User: The target is the retrovirus-related Pol polyprotein from transposon TNT 1-94-like beta-barrel domain-containing protein, from Sesamum.
Target sequence: MFMVEVNMITNVASWVLDTGYGAHICNNLQVLERSKKLSKDEIILRLGDGKAVAAKAVGSLNIVISDHIRIELKDCYYVPRMIKNIISIPVLDNNGYAFKMNKNGFIFIFDDNYHLLGTLVNGLYTLQK
Starting binder: SKKEKFWEALQRLLDLIDEAAEKKDEESFNKFLKALEEYEEESNVKNTIRVLDLLYYYVKRRYPDDKSEYVKRMLEELDSLLKEFIKKLKEENQ

Backbone model:
């Protein structure tokens, strides 16, 4: 089923949009395309709470919600101990994305080519499938 | 900017959706449909698809348990237009 494959690839229910991270971070190596394994001290990420963690791999990832709602994360770092997957707001902002929140707890994220819709769940903006 | 114009149009349509979903009358529903038609005429096919996608998923997530005829009609109209404009986009790229 093509729809089942989209859910497996995107893992969208577990992605949180966050301003406290300077990188996109995932906890599942299998979702990364063209991944490169990283040496022990090659890439150290500073988390939102200030802790430093070593990334184990880096690759690209397409998060696909529908045929037309998608985003490419060109450098997503694999950190197996992360409880949630992180889409970095600072990285998207640097890449030219706009972020618009409405009064009903929705966040709209878009550039000239891509668009996403997220929702506020328990104080965190998350992707909805 | 292009992003500000896109958001302004989207925000207007979102507000009209909320009005129609809350009032549940023909006047507010037709106001939404007219504004959507105006956007379709003023925008390109790509941006129209993007707006329709965002509106469709907004309605589904904002009003997931709303069984009213008006929310159902919104989803049906948005789905129908999405299919129409996706077909138009494929023809433009040929």
The structures, and every verdict on binding, come from a structure prediction model's view of the interface; nothing here is measured in a lab. The first mutant carries Y58M and R62K, both in the binder's helix 3. How does it do?

Reply: In the starting design, Tyr58 hydrogen-bonds to the target's Asn104 and packs against Phe106 and Phe108, while Arg62 lies against Asn104 and Phe106. The mutant is far inferior by the score, so the starting design remains the working design. The model no longer places the binder with confidence, so there are no new contacts to read. Methionine lacks tyrosine's ring and hydroxyl, which may matter here, but the two changes can't be separated.

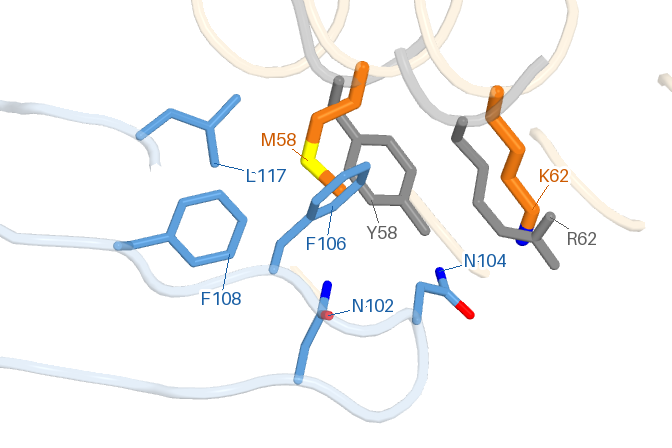
Close-up of Y58M and R62K, with old side chains gray, new ones orange, and target residues including Asn104, Phe106 and Phe108 blue. Here and below, any dashes link polar atoms that lie close in one sampled model; the discussion ignores those that don't recur across predictions.

User: Next, L14F in helix 1 with R61Y in helix 3. What do those residues do beforehand?

Reply: Leu14 packs on the target's Phe108. Arg61 packs on Phe106 and Gln128, and its side chain hydrogen-bonds to the backbone of Leu117 and Gln128. With both replaced, the mutant comes out far behind in the prediction, and the working design stands. Again the binder has no trustworthy placement. Phenylalanine may be too bulky at 14, or tyrosine a poor stand-in for a charged arginine; this pair can't say which.

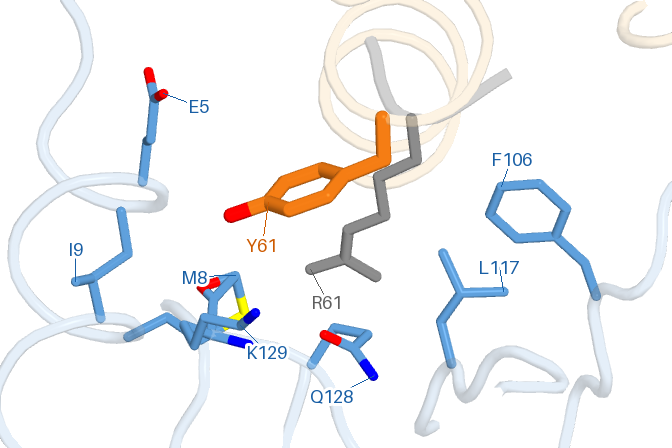
Close-up of R61Y, with the target's Phe106, Leu117, Gln128 and Lys129 among the residues drawn.

User: What about D53G and R61M, both in helix 3?

Reply: Asp53 packs on the target's His68 and Ile69; Arg61 has the contacts just described. The predicted effect is negative, though less severe than in the first two mutants, and neither change is kept. Gly53 makes only faint contact with His68 and Ile69. Met61 still covers Phe106 and Gln128 but loses both backbone hydrogen bonds, as an uncharged, nonpolar side chain would. Elsewhere, the binder's Tyr57 reaches Ile65 and Leu82 reaches His68, while Arg50 loses its hydrogen bond to the backbone of Tyr114.

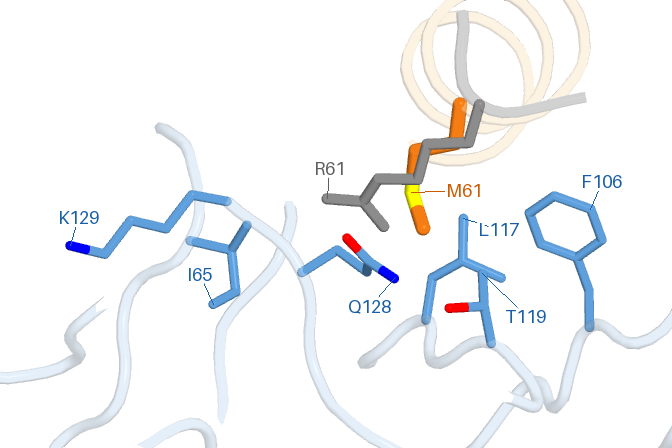
Close-up of R61M, with the target's Phe106, Leu117, Thr119 and Gln128 among the residues drawn.

User: Now L14V in helix 1 and P64E at the end of helix 3. Leu14 sits on Phe108; does Pro64 touch anything?

Reply: Pro64 has no steady contact with the target. This mutant is superior by the score, so L14V and P64E are both carried forward into a new working design. Val14 still packs on Phe108, and Glu64 touches nothing. Around them, the binder's Lys46 and Arg50 now pack on Asn113, and Asp53 on His115. In exchange, Lys46 gives up a hydrogen bond to the backbone of Asp112, and Tyr57 leaves Ser66 and Ile69. The contacts don't settle which change helps; any benefit from Glu64 would have to be indirect.

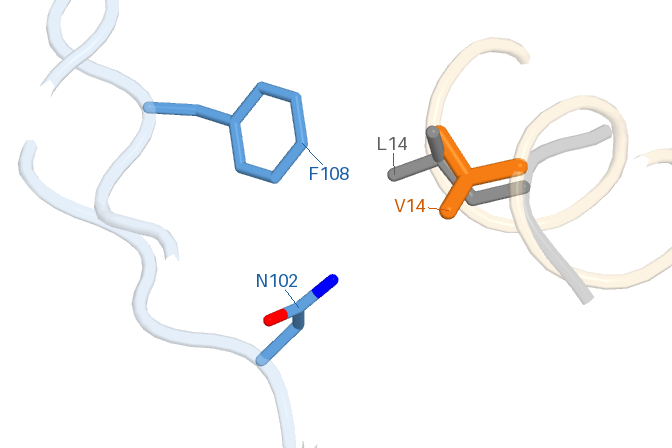
Close-up of L14V, with the target's Asn102 and Phe108.

User: From that design, R61V and R62F replace neighbouring arginines in helix 3. What happens?

Reply: In the working design Arg61 packs on the target's Phe106, and Arg62 on Asn104 and Phe106. The double mutant is a much poorer predicted binder, and it is dropped. The placement is too uncertain to list contacts. Swapping two charged side chains for nonpolar ones probably costs something at this partly polar edge, but the shares are unknown.

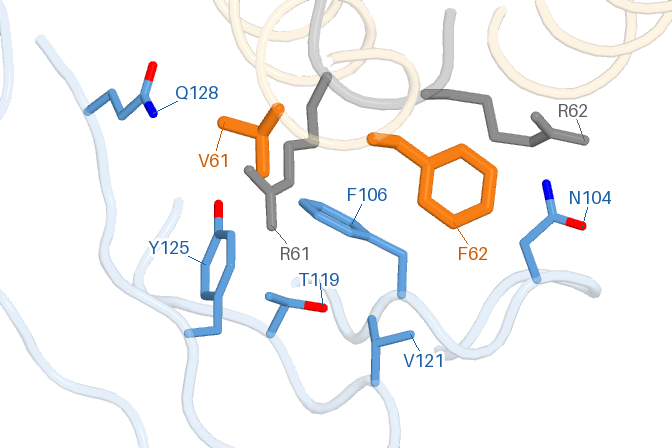
Close-up of R61V and R62F, with the target's Asn104, Phe106, Thr119 and Gln128 among the residues drawn.

User: And R62F with Y57L instead, again in helix 3?

Reply: Tyr57 now packs on the target's Lys129, and Arg62 on Asn104 and Phe106 as before. The predicted effect is strongly negative, so the working design is unchanged. No reliable interface remains to inspect. The loss of arginine's charge at 62 is a plausible cause, but Y57L is not cleared by this mutant.

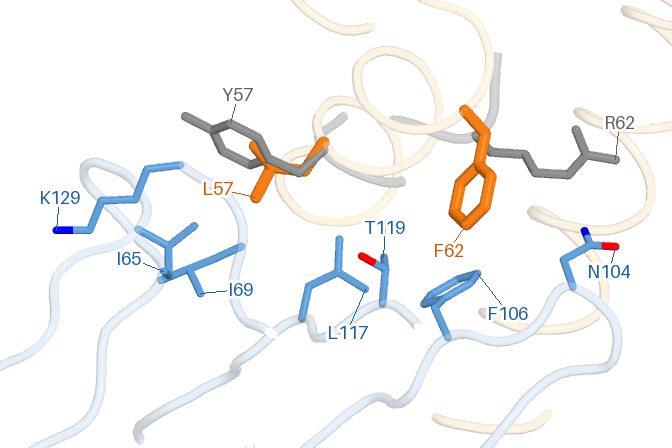
Close-up of R62F and Y57L, with the target's Asn104, Phe106, Leu117 and Lys129 among the residues drawn.

User: Suppose R62F is paired with E41K, over in helix 2. Does Glu41 matter at the interface?

Reply: Glu41 makes no steady contact with the target, whereas Arg62 packs on Asn104 and Phe106. The pair falls far behind in the prediction and is not kept. The modelled pose is once more unreliable. Since Glu41 sits away from the contacts, suspicion leans towards losing Arg62, though E41K could still act indirectly.

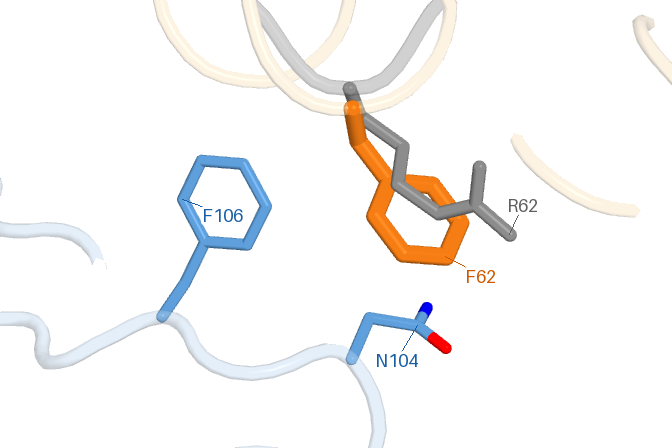
R62F laid onto the earlier design's pose, with the target's Asn104 and Phe106.

User: Then R62F with K2S, at the start of helix 1?

Reply: Lys2 only grazes the target's Asp112; Arg62 has its usual place on Asn104 and Phe106. By the score this mutant is far inferior, and the working design holds. The binder's position is lost here too. With another marginal partner, the likeliest reading is that phenylalanine, lacking arginine's charge, doesn't suit position 62.

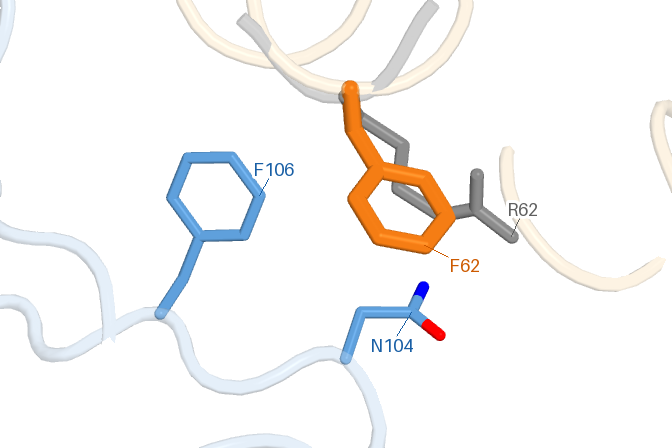
Close-up of R62F, with the target's Asn104 and Phe106.

User: A gentler pair: D18E in helix 1 keeps the acid, and N47I sits in helix 3. How does that fare?

Reply: Asp18 hydrogen-bonds to the target's Asn104, and Asn47 barely meets Asp112. The mutant is a poorer predicted binder, by a plain margin, and is set aside. Glu18 keeps the bond to Asn104, while Ile47 has no steady contact. Asp53 gains hydrogen bonds to Ser66 and His68, and Tyr57 packs on Ile69, but Val14 comes off Phe108 and Lys46 loses Asn113. The longer acid may shift the helix slightly; the contacts don't prove it.

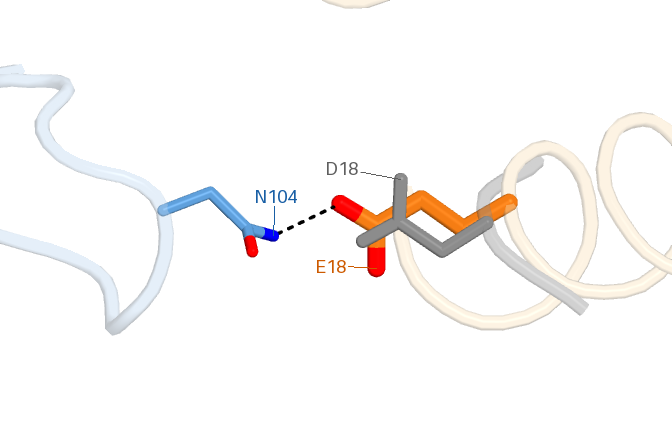
Close-up of D18E, with the target's Asn104.

User: What if K3Q in helix 1 is combined with R50F in helix 3?

Reply: Lys3 hydrogen-bonds to the backbone of the target's Gly96 and packs on Phe110 and Asp111. Arg50 hydrogen-bonds to the backbone of Asp111, Asp112 and Tyr114, and packs on Asn113 and His115. The predicted effect of replacing both is strongly negative, and neither change stays. Gln3 keeps only Phe110. Phe50 packs on His68 and His115 but cannot replace the side-chain hydrogen bonds, a likely part of the loss. Lys46 also leaves Asn113, and Asp53 trades its hydrogen bond to His115 for one to Ser66.

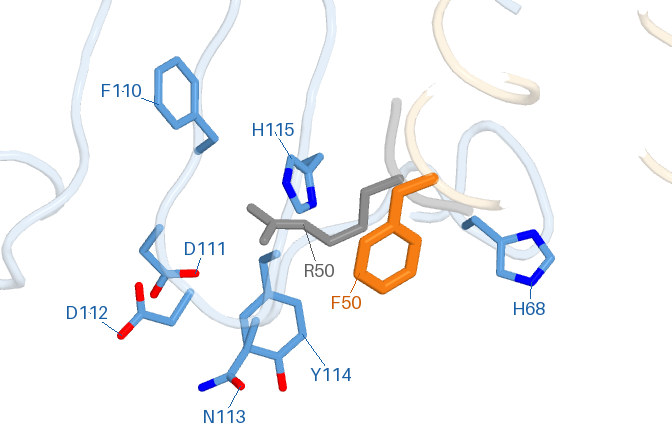
Close-up of R50F, with the target's Asp111, Asp112, Tyr114 and His115 among the residues drawn.

User: R50K keeps the positive charge. Here it comes with R62L, also in helix 3. Is charge enough?

Reply: The old contacts are Arg50's three backbone hydrogen bonds with its packing on Asn113 and His115, and Arg62's packing on Asn104 and Phe106. The mutant comes out far behind in the prediction, so both arginines stay. Lys50 retains only His115, and Leu62 finds no steady partner. Charge alone apparently doesn't reproduce what Arg50 does, though R62L shares the blame. Lys46 loses Asn113 as well, while Phe6 gains packing on His115.

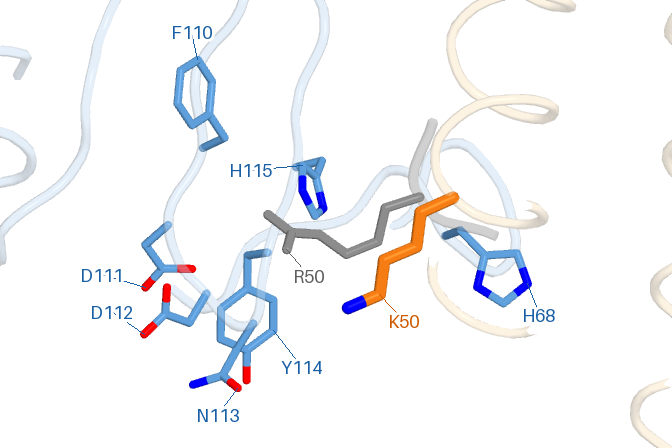
Close-up of R50K, with the target's Asp111, Asp112, Tyr114 and His115 among the residues drawn.

User: Next, D53L and R62Y, both in helix 3. What is at stake?

Reply: Asp53 now hydrogen-bonds to the target's His115 and packs on it; Arg62 covers Asn104 and Phe106. This is a much poorer predicted binder, and the working design is retained. No dependable contacts survive in the model. Leucine cannot make aspartate's polar contact with His115, which may contribute, but R62Y is confounded with it.

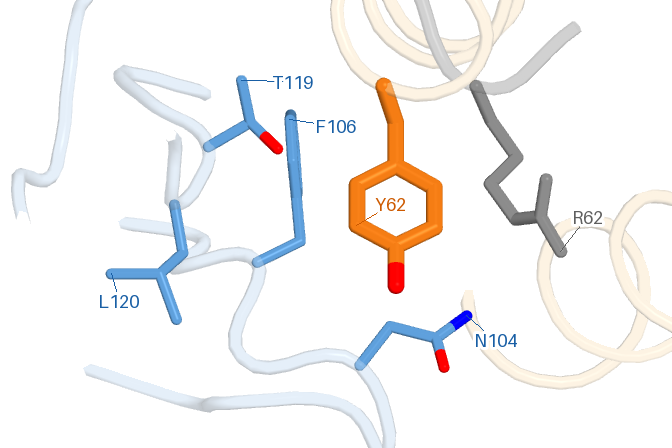
Close-up of R62Y, with the target's Asn104, Phe106, Thr119 and Leu120.

User: And D53N, which stays polar, together with F6Y in helix 1?

Reply: Phe6 packs on the target's Phe110, and Asp53 has its contacts with His115. The mutant is inferior by the score, by a plain margin, and neither change is adopted. Tyr6 does well locally: it keeps Phe110 and adds packing and a hydrogen bond to His115. Asn53, however, merely brushes Ser66, His68 and Ile69. Losing aspartate's negative charge beside His115 may outweigh the gain. Lys46 also leaves Asn113, and Arg50 drops its bond to the backbone of Asp111.

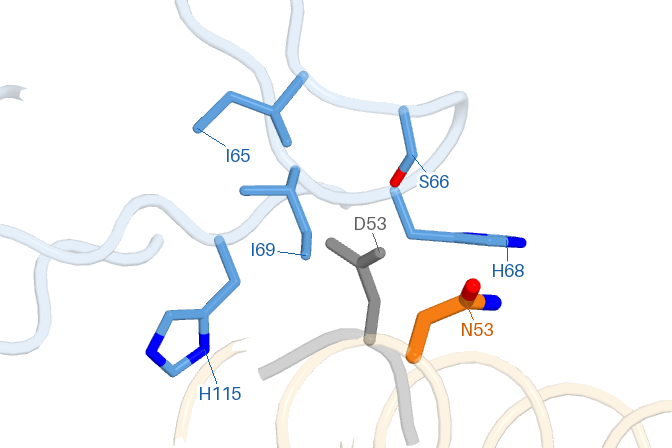
Close-up of D53N, with the target's Ser66, His68, Ile69 and His115 among the residues drawn.

User: How about K46S in helix 3 with I86V in helix 4?

Reply: Lys46 hydrogen-bonds to the target's Asn113 and packs on it, while Ile86 packs on His68. The predicted effect is negative, and the working design carries on unaltered. Ser46 has no steady contact, probably because it is too short to reach. Val86 stays on His68. Ile49 and Tyr57 pick up His68 and Ile69 respectively, but Asp53 no longer packs on His115.

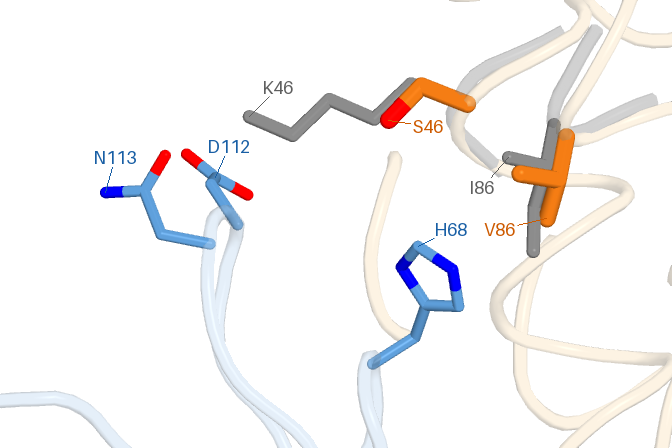
Close-up of K46S and I86V, with the target's His68, Asp112 and Asn113.

User: R50K returns, now with R61N beside it in helix 3. Does the different partner matter?

Reply: Arg50 holds the backbone of Asp111, Asp112 and Tyr114, and Arg61 packs on Phe106. The pair is a poorer predicted binder and is rejected, though the drop is smaller than for R50K with R62L. Lys50 packs on His68 and His115 without the backbone bonds; Asn61 touches Phe106 and Gln128. Val14 also leaves Phe108, and Lys46 leaves Asn113. Lysine again seems unable to replace arginine's hydrogen bonding at 50.

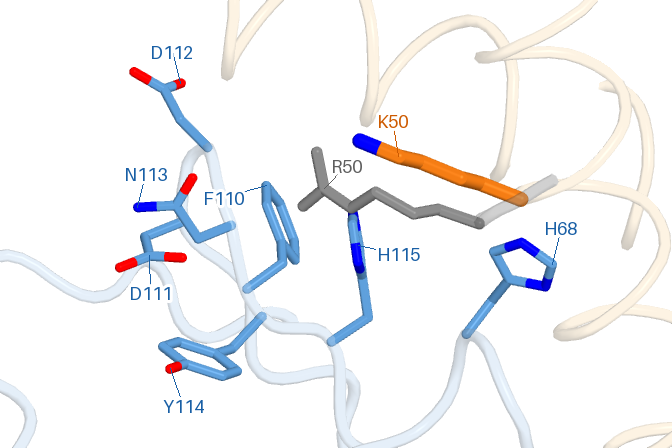
Close-up of R50K, with the target's Asp111, Asp112, Tyr114 and His115 among the residues drawn.

User: What of N47H and R62I in helix 3?

Reply: Asn47 has just a faint touch on the target's Asp112; Arg62 packs on Asn104 and Phe106. Together the changes put the mutant far behind in the prediction, so they go no further. Neither His47 nor Ile62 makes steady contact. Lys46 loses Asn113, and Arg50 loses the backbone of Tyr114, despite new contacts to His68 from Ile49 and Asp53. A nonpolar, uncharged side chain at 62 seems a poor replacement for arginine.

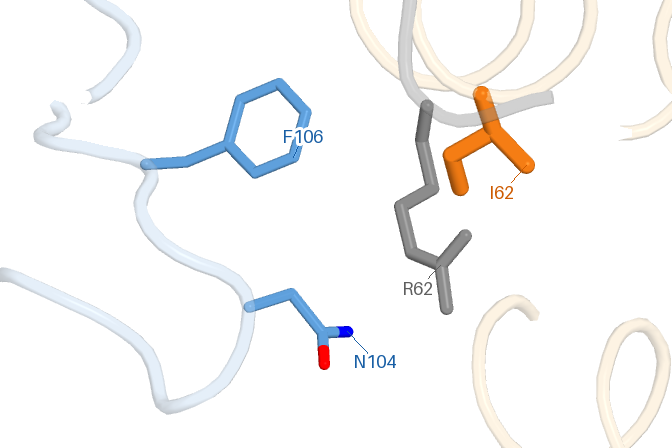
Close-up of R62I, with the target's Asn104 and Phe106.

User: R50A and Y58L, then: two truncations in helix 3?

Reply: Arg50 contributes its three backbone hydrogen bonds, and Tyr58 bonds to Asn104 while packing on Phe106 and Phe108. The mutant is far inferior by the score, and the working design stays put. The model offers no firm placement. Neither alanine nor leucine can form side-chain hydrogen bonds, a sensible explanation for the pair but not a verdict on either change alone.

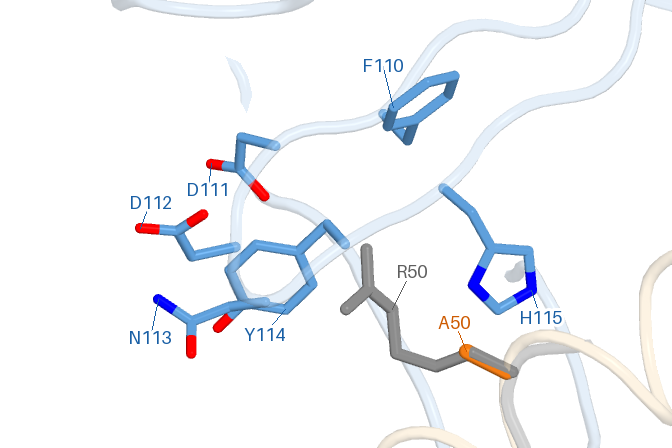
R50A laid onto the earlier design's pose, with the target's Asp111, Asp112, Tyr114 and His115 among the residues drawn.

User: L54I and Y57L, also in helix 3. Leu54 packs on His115 and Tyr57 on Lys129. What does the prediction say?

Reply: This one is a better predicted binder, and both changes join L14V and P64E in the working design. Ile54 packs on Phe108 as well as His115. Leu57 keeps Lys129 and adds Leu117, where a nonpolar side chain plausibly fits well. Asp53 also gains a hydrogen bond to Ser66. The credit belongs to the pair, since neither change is isolated.

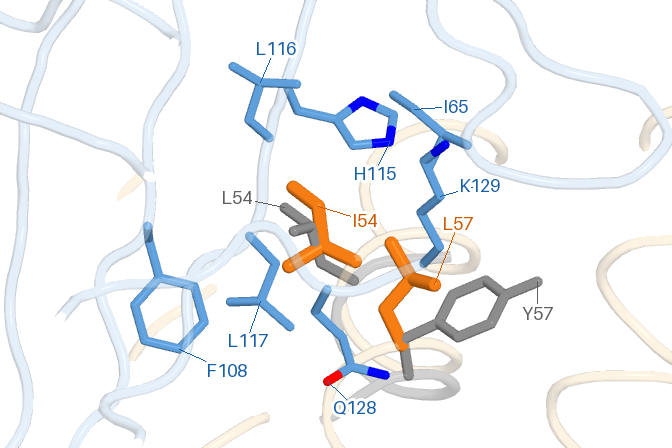
Close-up of L54I and Y57L, with the target's Phe108, His115, Leu117 and Lys129 among the residues drawn.

User: Which design is best overall?

Reply: The last one, carrying L14V, L54I, Y57L and P64E. It is far superior to the starting design by the score, and its modelled interface is confident.
Final binder: SKKEKFWEALQRLVDLIDEAAEKKDEESFNKFLKALEEYEEESNVKNTIRVLDILYLYVKRRYEDDKSEYVKRMLEELDSLLKEFIKKLKEENQ

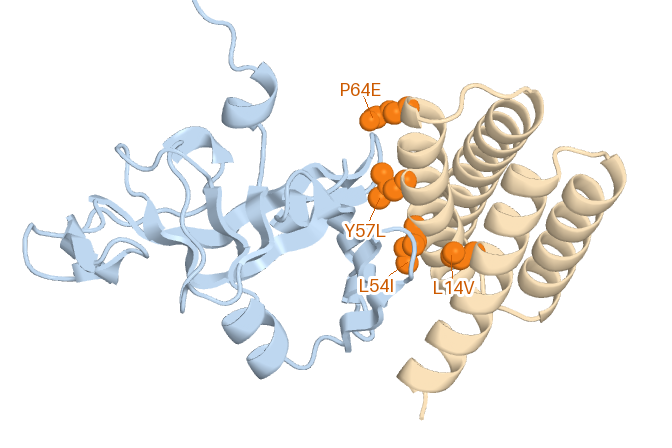
The whole final complex, with the target pale blue, the binder pale orange and the side chains that differ from the start as orange spheres.

User: So what does this target want from a binder?

Reply: The predictions favor a nonpolar core ringed by well-placed polar and charged side chains. Phe6, Trp7 and Val14 in helix 1, with Ile54 in helix 3, cover the target's Phe108 and Phe110. At 14, compact valine is favored over leucine only as part of a pair, and bulky phenylalanine fails alongside R61Y. Leu57 suits Leu117 and Lys129 when it comes with L54I.

Around that core, arginine is favored at 50, where it holds the backbone of Asp111, Asp112 and Tyr114; lysine, phenylalanine and alanine all appear in losing pairs. Arg62, against Phe106, has the most consistent case: lysine, phenylalanine, leucine, tyrosine and isoleucine each accompany a large loss, twice beside partners with little or no contact. Arg61 is best kept too, though its evidence is more tangled.

Tyr58 offers both a ring for Phe106 and Phe108 and hydrogen bonds to Asn102 and Asn104; methionine and leucine come with large losses. Aspartate is favored at 53, near His115 and Ser66, over glycine, asparagine or leucine. Asp18 and Lys3 add polar contacts to Asn104 and the backbone of Gly96. Lys46 is less certain: K46S loses alongside I86V, yet Lys46 has no listed contact in the final model.

What to avoid, then, is trading these arginines for nonpolar side chains, or assuming that lysine will do the same job. Most changes are tested in pairs, so these are leanings from predictions, and whether any of these designs binds is unknown.